Substitutions in a minibinder against a Desulfosarcina ferredoxin-type protein

The binder covers a surface of short helices and loops, where aliphatic side chains lie among cysteines, threonines and a few charged residues. This surface belongs to a 4Fe-4S ferredoxin-type domain-containing protein from Desulfosarcina, and the binder is a helical miniprotein of 83 residues.

Target sequence: MRIKVDQSKCTGCLICEITCSLVHTGQVQREASAIRVKFGHLDHARHQPVVCRQCKRMLCLKSEDKKSDEMLRQSFFWKNDNHRKADCAFDALFASGDNLIHCNLCGGDPECIKSCPTGALRLSA

Starting binder sequence: NIAKRIKQKAKEAIANGESLLTFVLKLARKMREKIKEKKNPKEYNRYLGIKVYKEALGLEDVPNEEITEEDIADGFLLLRELQ

Co-folded model of the target and the binder:
């Protein structure tokens, strides 16, 4: 299960970033959003929501940590000490202070999908 | 500018007992309704997004050429001041 993006429907409204940070932190704070919209640089370029792809193998942590993959998948905040840098091939794991911000799908009912006005975001298997 | 208008709309909602999250979710719902009224837009782009924002907030009096995506983002960032 993951958030699928239809970039052709993204208007760049940022509702998803606002909603994500509000739900998980109680504050409007783009730095605490696990989904982030890359704006197009030209009038013809489309905006691209960037969000975790929920990879089966969690190679984004070069980790000897013994926590189960499921506990990490459920966590929105991953501790970010400077010696365990994340490598996400999709650039969807975001540093914010002492944390990495990780999309946990809001426990299976993503708020960003529910709040997207255009349906650019959907849940898929 | 539009950023201050968004903040003012949120401030009014909070004064009426709404949470900031409720304001954002209701705004998103109104925007979805406005998109449905347009029936299969030819293109989803920044101009559609700006138009729908304005309609959902009752801000049709602000000319489109004065609104950027950064202005909308700035408006949502100003919401931090209401927390």
């Amino acid at each position: 299960m993951r958030i699928k993006v239809d970039q052709s429907k993204c208007t760049g409204c940022l509702i998803c970033e606002i909603t994500c940070s509000l739900v998980h932190t109680g504050q409007v704070q783009r730095e605490a959003s696990a989904i982030r919209v890359k704006f197009g640089h030209l009038d013809h370029a489309r905006h691209q929501p960037v969000v975790c792809r929920q990879c089966k193998r969690m190679l984004c942590l070069k980790s000897e940590d013994k926590k189960s993959d499921e506990m990490l998948r459920q966590s929105f905040f991953w501790k970010n000490d400077n010696h365990r840098k994340a490598d996400c091939a999709f650039d969807a794991l975001f540093a914010s202070g002492d944390n990495l911000i990780h999309c946990n799908l809001c426990g299976g009912d993503p708020e960003c999908i529910k709040s997207c006005p255009t349906g650019a975001l959907r849940l898929s298997a | 500018n539009i950023a201050k208008r968004i903040k003012q709309k949120a401030k009014e909602a909070i004064a009426n007992g709404e949470s900031l999250l409720t304001f954002v979710l209701k705004l998103a719902r109104k925007m979805r309704e406005k998109i449905k009224e347009k029936k299969n837009p030819k293109e989803y782009n920044r101009y559609l997004g700006i138009k729908v924002y304005k309609e959902a907030l009752g801000l049709e009096d602000v000319p489109n050429e004065e609104i950027t995506e950064e202005d909308i983002a700035d408006g949502f960032l100003l919401l931090r001041e209401l927390q």

All complexes here are computed models, so every binding outcome is a prediction rather than a measurement. Each mutant is made from the best design so far, called the parent, and replaces it only if predicted to bind better. Residues belong to the binder unless marked as the target's.

1. R32M replaces a helix 2 arginine that hydrogen-bonds to the backbone of target K114 and C116 and rests against target P117. The substitution is expected to weaken binding greatly. The mutant has no reliably modelled position on the target, plausibly because methionine cannot donate the hydrogen bonds that arginine does.

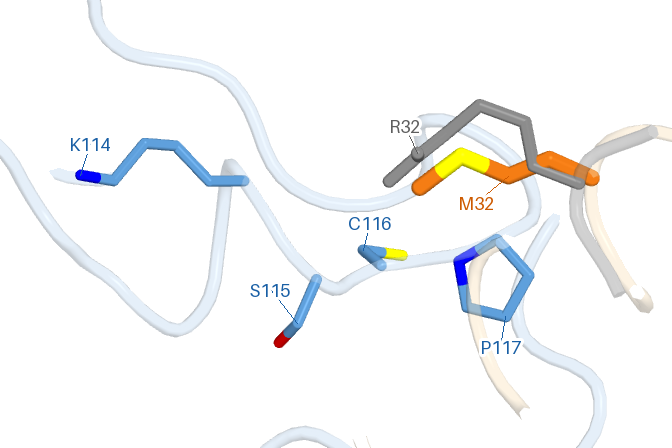
R32M beside target K114, C116 and P117, with the old side chain gray, the new one orange and target residues blue. Here and below, any dashes link polar atoms that lie close in one sampled model; some don't hold up in repeat predictions, and the text doesn't count them.

2. R32L/E69R changes the same arginine along with E69 in helix 4, which hydrogen-bonds to target H47. This mutant should bind much less avidly than the parent. Its placement is again uncertain. Both sites probably lose hydrogen bonds, but their shares of the damage cannot be separated.

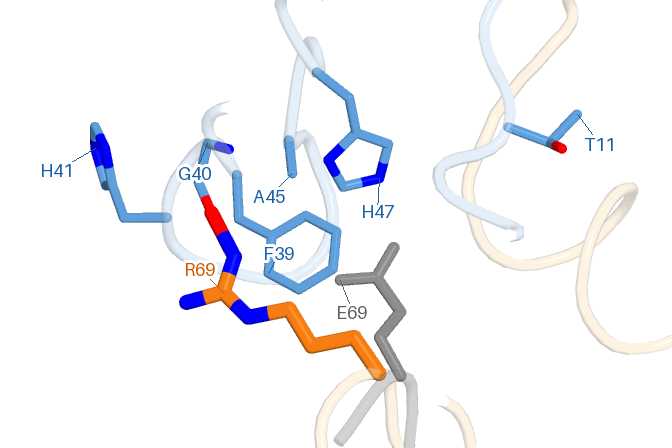
E69R with target T11, F39 and H47.

3. L25M alters a helix 2 leucine that only grazes target T19 and S115. The predicted change in binding is negligible, and the parent is kept. M25 lies against target K114 and S115, while Y53 loses its hydrogen bond to the backbone of target C13, so gain and loss may cancel.

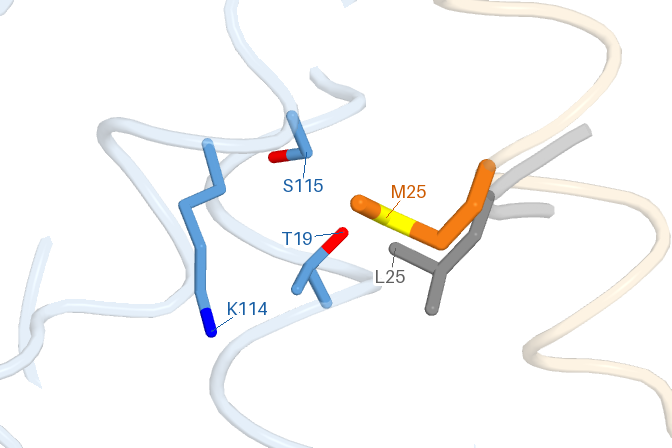
L25M with target T19, K114 and S115.

4. I35G/R46L removes a helix 2 side chain that contacts target P117 and T118, and replaces a helix 3 arginine that brushes target T11, D43 and H47. Once the pair is introduced, the modelled interaction weakens sharply. Neither new residue holds a contact. L77 gains target L14, but Y44 leaves target K9 and Y53 leaves target C13. Glycine may cost both packing and helix stability, although R46L could also contribute.

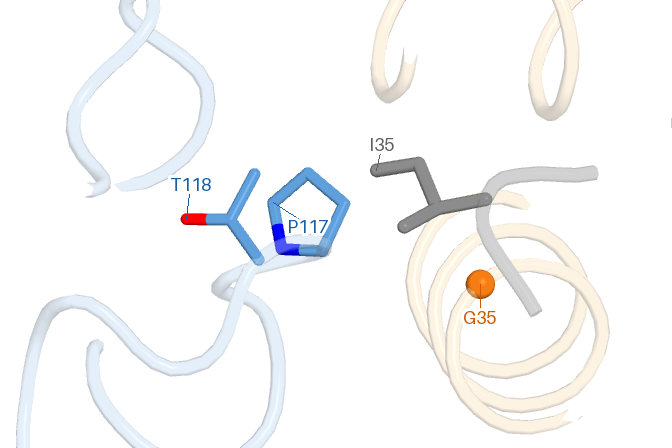
I35G with target P117 and T118.

5. N45R lengthens a loop residue that lightly touches target T11. Think of it as a large downgrade to predicted binding. No dependable complex emerges, so contacts cannot explain the result. A long, positive side chain may be unwelcome near target K9.

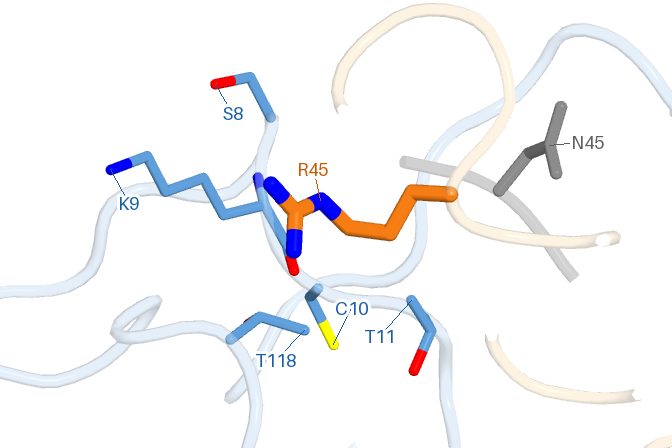
N45R laid onto the parent's pose, with target K9, T11 and T118.

6. A28Q/R80A changes a helix 2 alanine that sits against target S115 and a helix 4 arginine that meets target V28. According to the model, the pair likely diminishes binding severely. The binding geometry is left unresolved. Glutamine may be too large for the alanine's space, but neither substitution is tested alone.

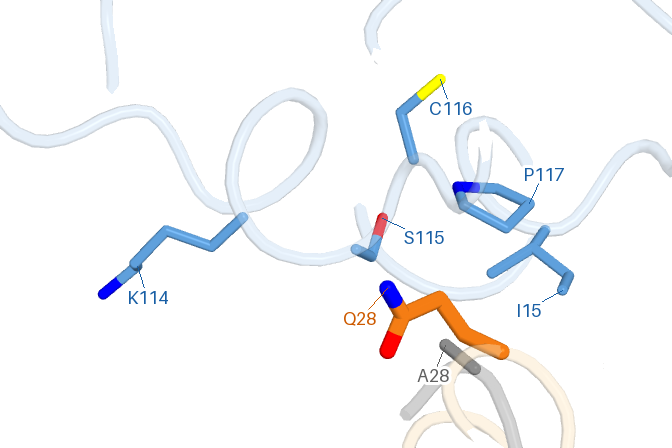
A28Q with target I15, S115 and P117.

7. V24L/R80E enlarges a helix 2 valine that contacts target I18 and reverses the charge beside target V28. The pair is expected to improve binding, and this mutant becomes the parent. L24 now meets target I15, and E80 still touches target V28. L25 gains target K114 and S115, and A28 gains target P117. In exchange, L21 loses target L22, M31 loses target I15 and R32 loses target P117. Leucine may seat helix 2 more snugly, though the charge reversal could equally supply the benefit.

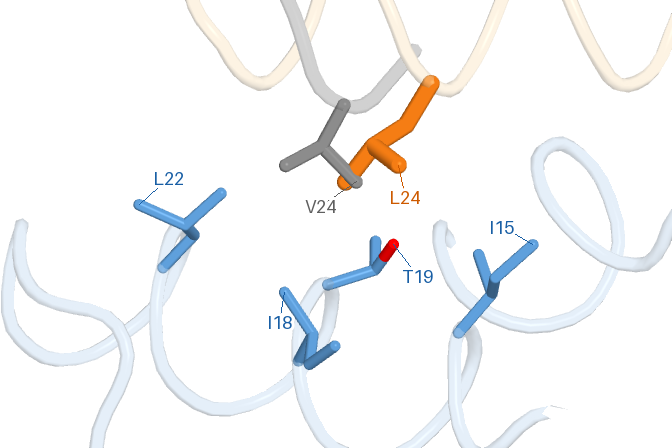
V24L with target I15, I18, T19 and L22.

8. F76M/Q83P replaces a helix 4 ring lying against target C13 and I15, and the terminal glutamine, which touches target Q27 and V28 and hydrogen-bonds to the latter's backbone. The mutant should bind less avidly than its parent. M76 contacts target I18 instead, and P83 makes no lasting contact. R32 regains target P117, while A73 loses target C13. Losing either the ring's packing or the terminal hydrogen bond could account for the decline.

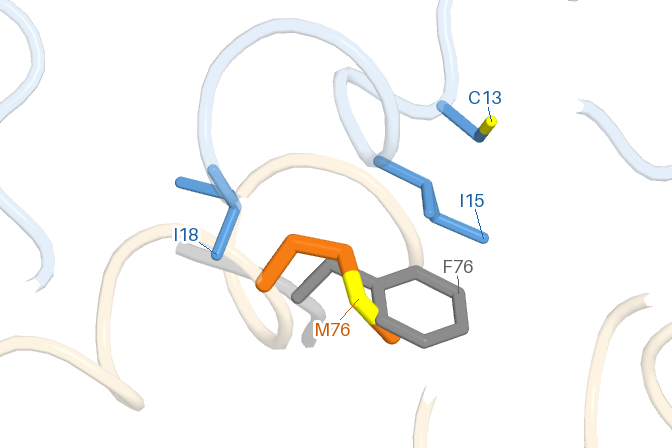
F76M with target C13, I15 and I18.

9. R32Y puts an aromatic ring in place of the arginine, which in this parent hydrogen-bonds to the backbone of target I113, K114 and C116. The computed effect is a large decrease in binding. The model finds no convincing way to dock the mutant. A tyrosine hydroxyl presumably cannot stand in for a charged guanidinium group, which can engage neighbouring backbone carbonyls together.

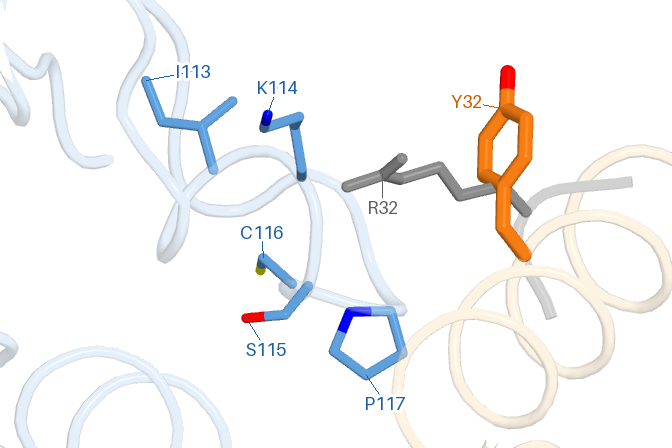
R32Y laid onto the parent's pose, with target I113, K114 and C116.

10. R32D/E69L exchanges that arginine for an acid and puts leucine in place of the glutamate that touches target T11 and bonds to target H47. With both in place, the predicted interaction becomes far weaker. No trustworthy pose results. Aspartate is short and should be repelled by carbonyl oxygens, and a leucine side chain cannot hydrogen-bond to histidine, so both may do harm.

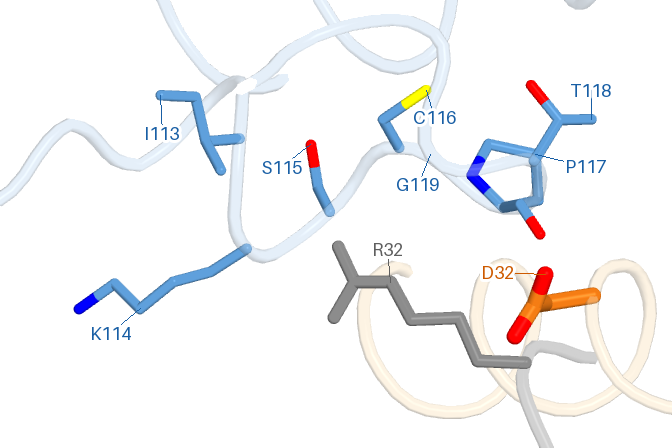
R32D with target I113, K114, C116 and P117.

11. Y53F removes the hydroxyl from a helix 3 tyrosine that hydrogen-bonds to target T11 and contacts target T11, C13 and P117. It counts as an upgrade to predicted binding and is carried forward in the new parent. F53 keeps target T11 and C13 and trades target P117 for target I15. The hydroxyl's bond may not have repaid the cost of taking a polar group out of water, whereas a plain ring suits these largely nonpolar neighbours.

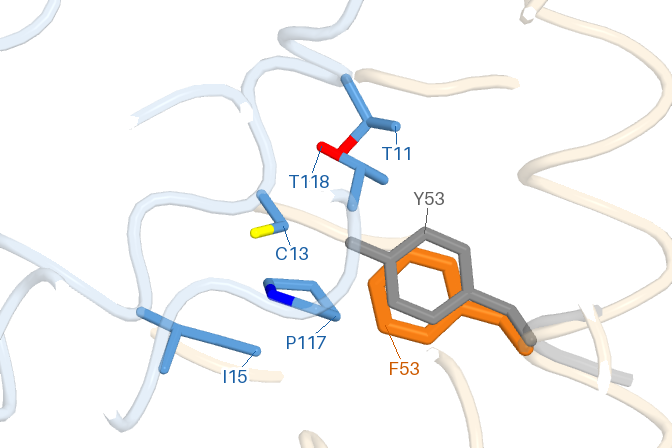
Y53F with target T11, C13, I15 and P117.

12. A10G removes a methyl group in helix 1, at a position with no persistent target contact. The model suggests that it greatly diminishes binding. G10 is also out of contact, yet E69 loses target T11 and A73 loses target C13. Glycine favors helices less than alanine does and may loosen the fold that supports the interface.

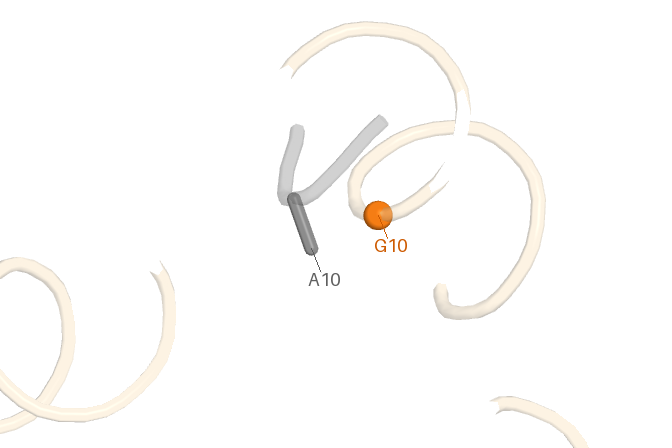
A10G, with no target residue near enough to be drawn.

13. N64I changes a loop asparagine that does not steadily touch the target. It is expected to weaken binding greatly. I64 makes no contact either, and the interface offers no explanation. The loop may need a backbone shape that a β-branched residue adopts poorly.

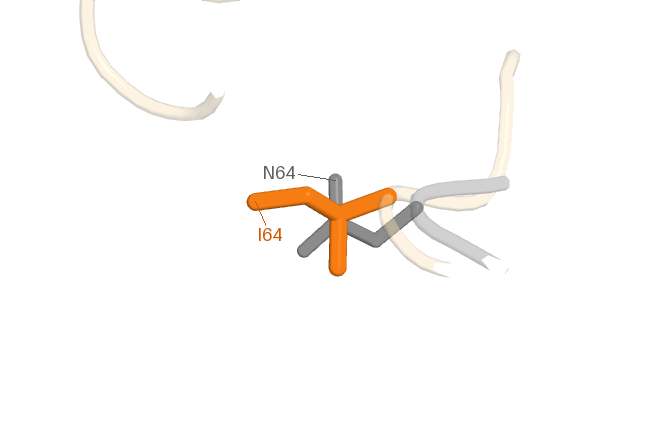
N64I, with no target residue in drawing range.

14. K42E/L77S alters a loop lysine without stable target contacts and a helix 4 leucine that lies against target L14 and R30. This mutant should bind far less avidly than the parent. E42 stays out of contact, and S77 only skims target R30. L24 moves from target I15 to I18, L25 loses target K114 and A28 loses target P117, while L27 gains target I15 and E69 gains target F39. Lost leucine packing is a plausible cause, although an effect of K42E cannot be excluded.

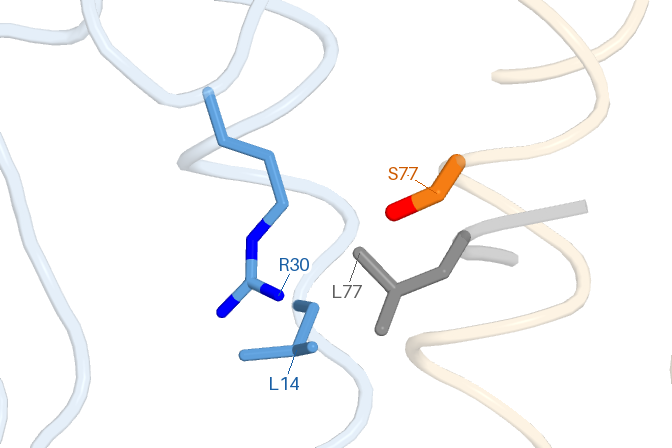
L77S with target L14 and R30.

15. L21F enlarges a helix 2 leucine that contacts target V23. The predicted change in binding is a steep decrease. F21 reaches target T19 and E111 as well as V23, and L24 adds target I18. However, F53 loses target C13 and I15, and Y44 loses target T11. The bulky ring appears to win local contacts by displacing the binder elsewhere.

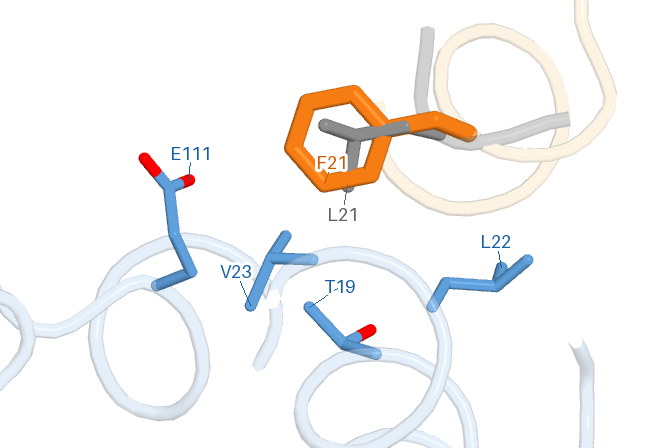
L21F with target T19, L22, V23 and E111.

16. E69A/L79M shortens the glutamate that meets target T11 and H47 and replaces a helix 4 leucine in marginal contact with target V28. Once these are introduced, the computed interaction weakens greatly. A69 merely brushes target F39, M79 remains marginal, and L24 shifts from target I15 to I18. The missing hydrogen bond to target H47 is the likeliest cause, though E69A is not tested alone.

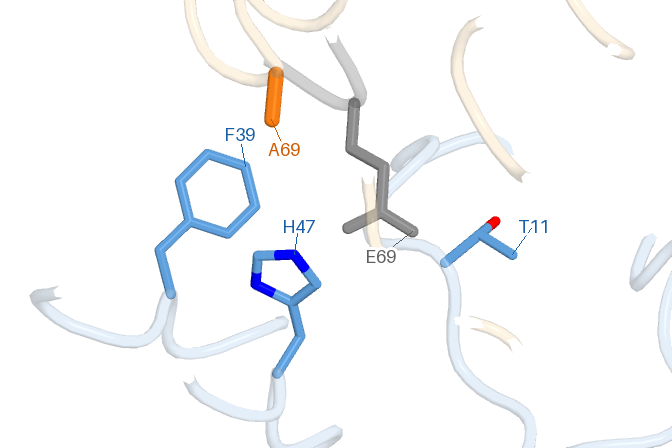
E69A with target T11, F39 and H47.

17. R32L/E70I replaces the arginine bonded to the backbone of target I113, K114 and C116, together with a helix 4 glutamate resting on target F39. The pair amounts to a large downgrade in predicted binding. L32 touches target P117 without hydrogen bonding, and I70 has no regular partner. F53 also loses target C13 and I15, and E69 loses target T11. As the single substitutions at position 32 suggest, packing probably cannot replace arginine's bonds, and E70I may add to the loss.

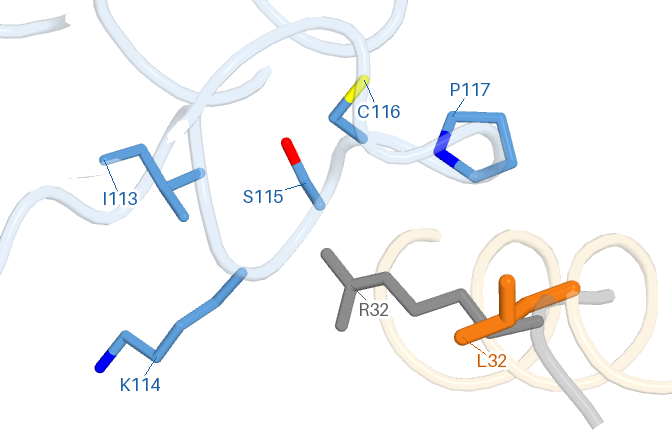
R32L with target I113, K114, C116 and P117.

The best design is mutant 11, which carries V24L/Y53F/R80E relative to the start. It is predicted to bind far better than the starting binder, and its interface is modelled with confidence.

Final binder sequence: NIAKRIKQKAKEAIANGESLLTFLLKLARKMREKIKEKKNPKEYNRYLGIKVFKEALGLEDVPNEEITEEDIADGFLLLEELQ

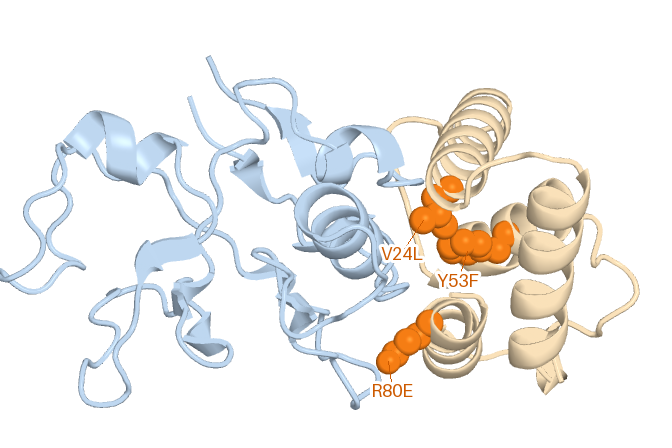
The final complex, with the target pale blue, the binder pale orange and the side chains changed by V24L/Y53F/R80E as orange spheres.

The predictions favor a closely fitted nonpolar interface held by polar anchors. The clearest anchor is arginine at position 32, directed at the backbone of target I113, K114 and C116. Every mutant lacking it is predicted to bind far worse. Glutamate at 69, facing target H47, and glutamine at 83, facing the backbone of target V28, also appear useful, although that evidence comes from paired substitutions.

Around target C13 and I15, the models prefer phenylalanine to tyrosine at 53, and they favor leucine at 24 together with glutamate at 80 beside target V28. Paired substitutions also suggest keeping a small residue at 28, isoleucine at 35, an aromatic ring at 76 and leucine at 77. The predictions argue against a bulky ring at 21 and arginine at 45, and also against glycine at 10 and isoleucine at 64, even though these last positions make no steady contact with the target.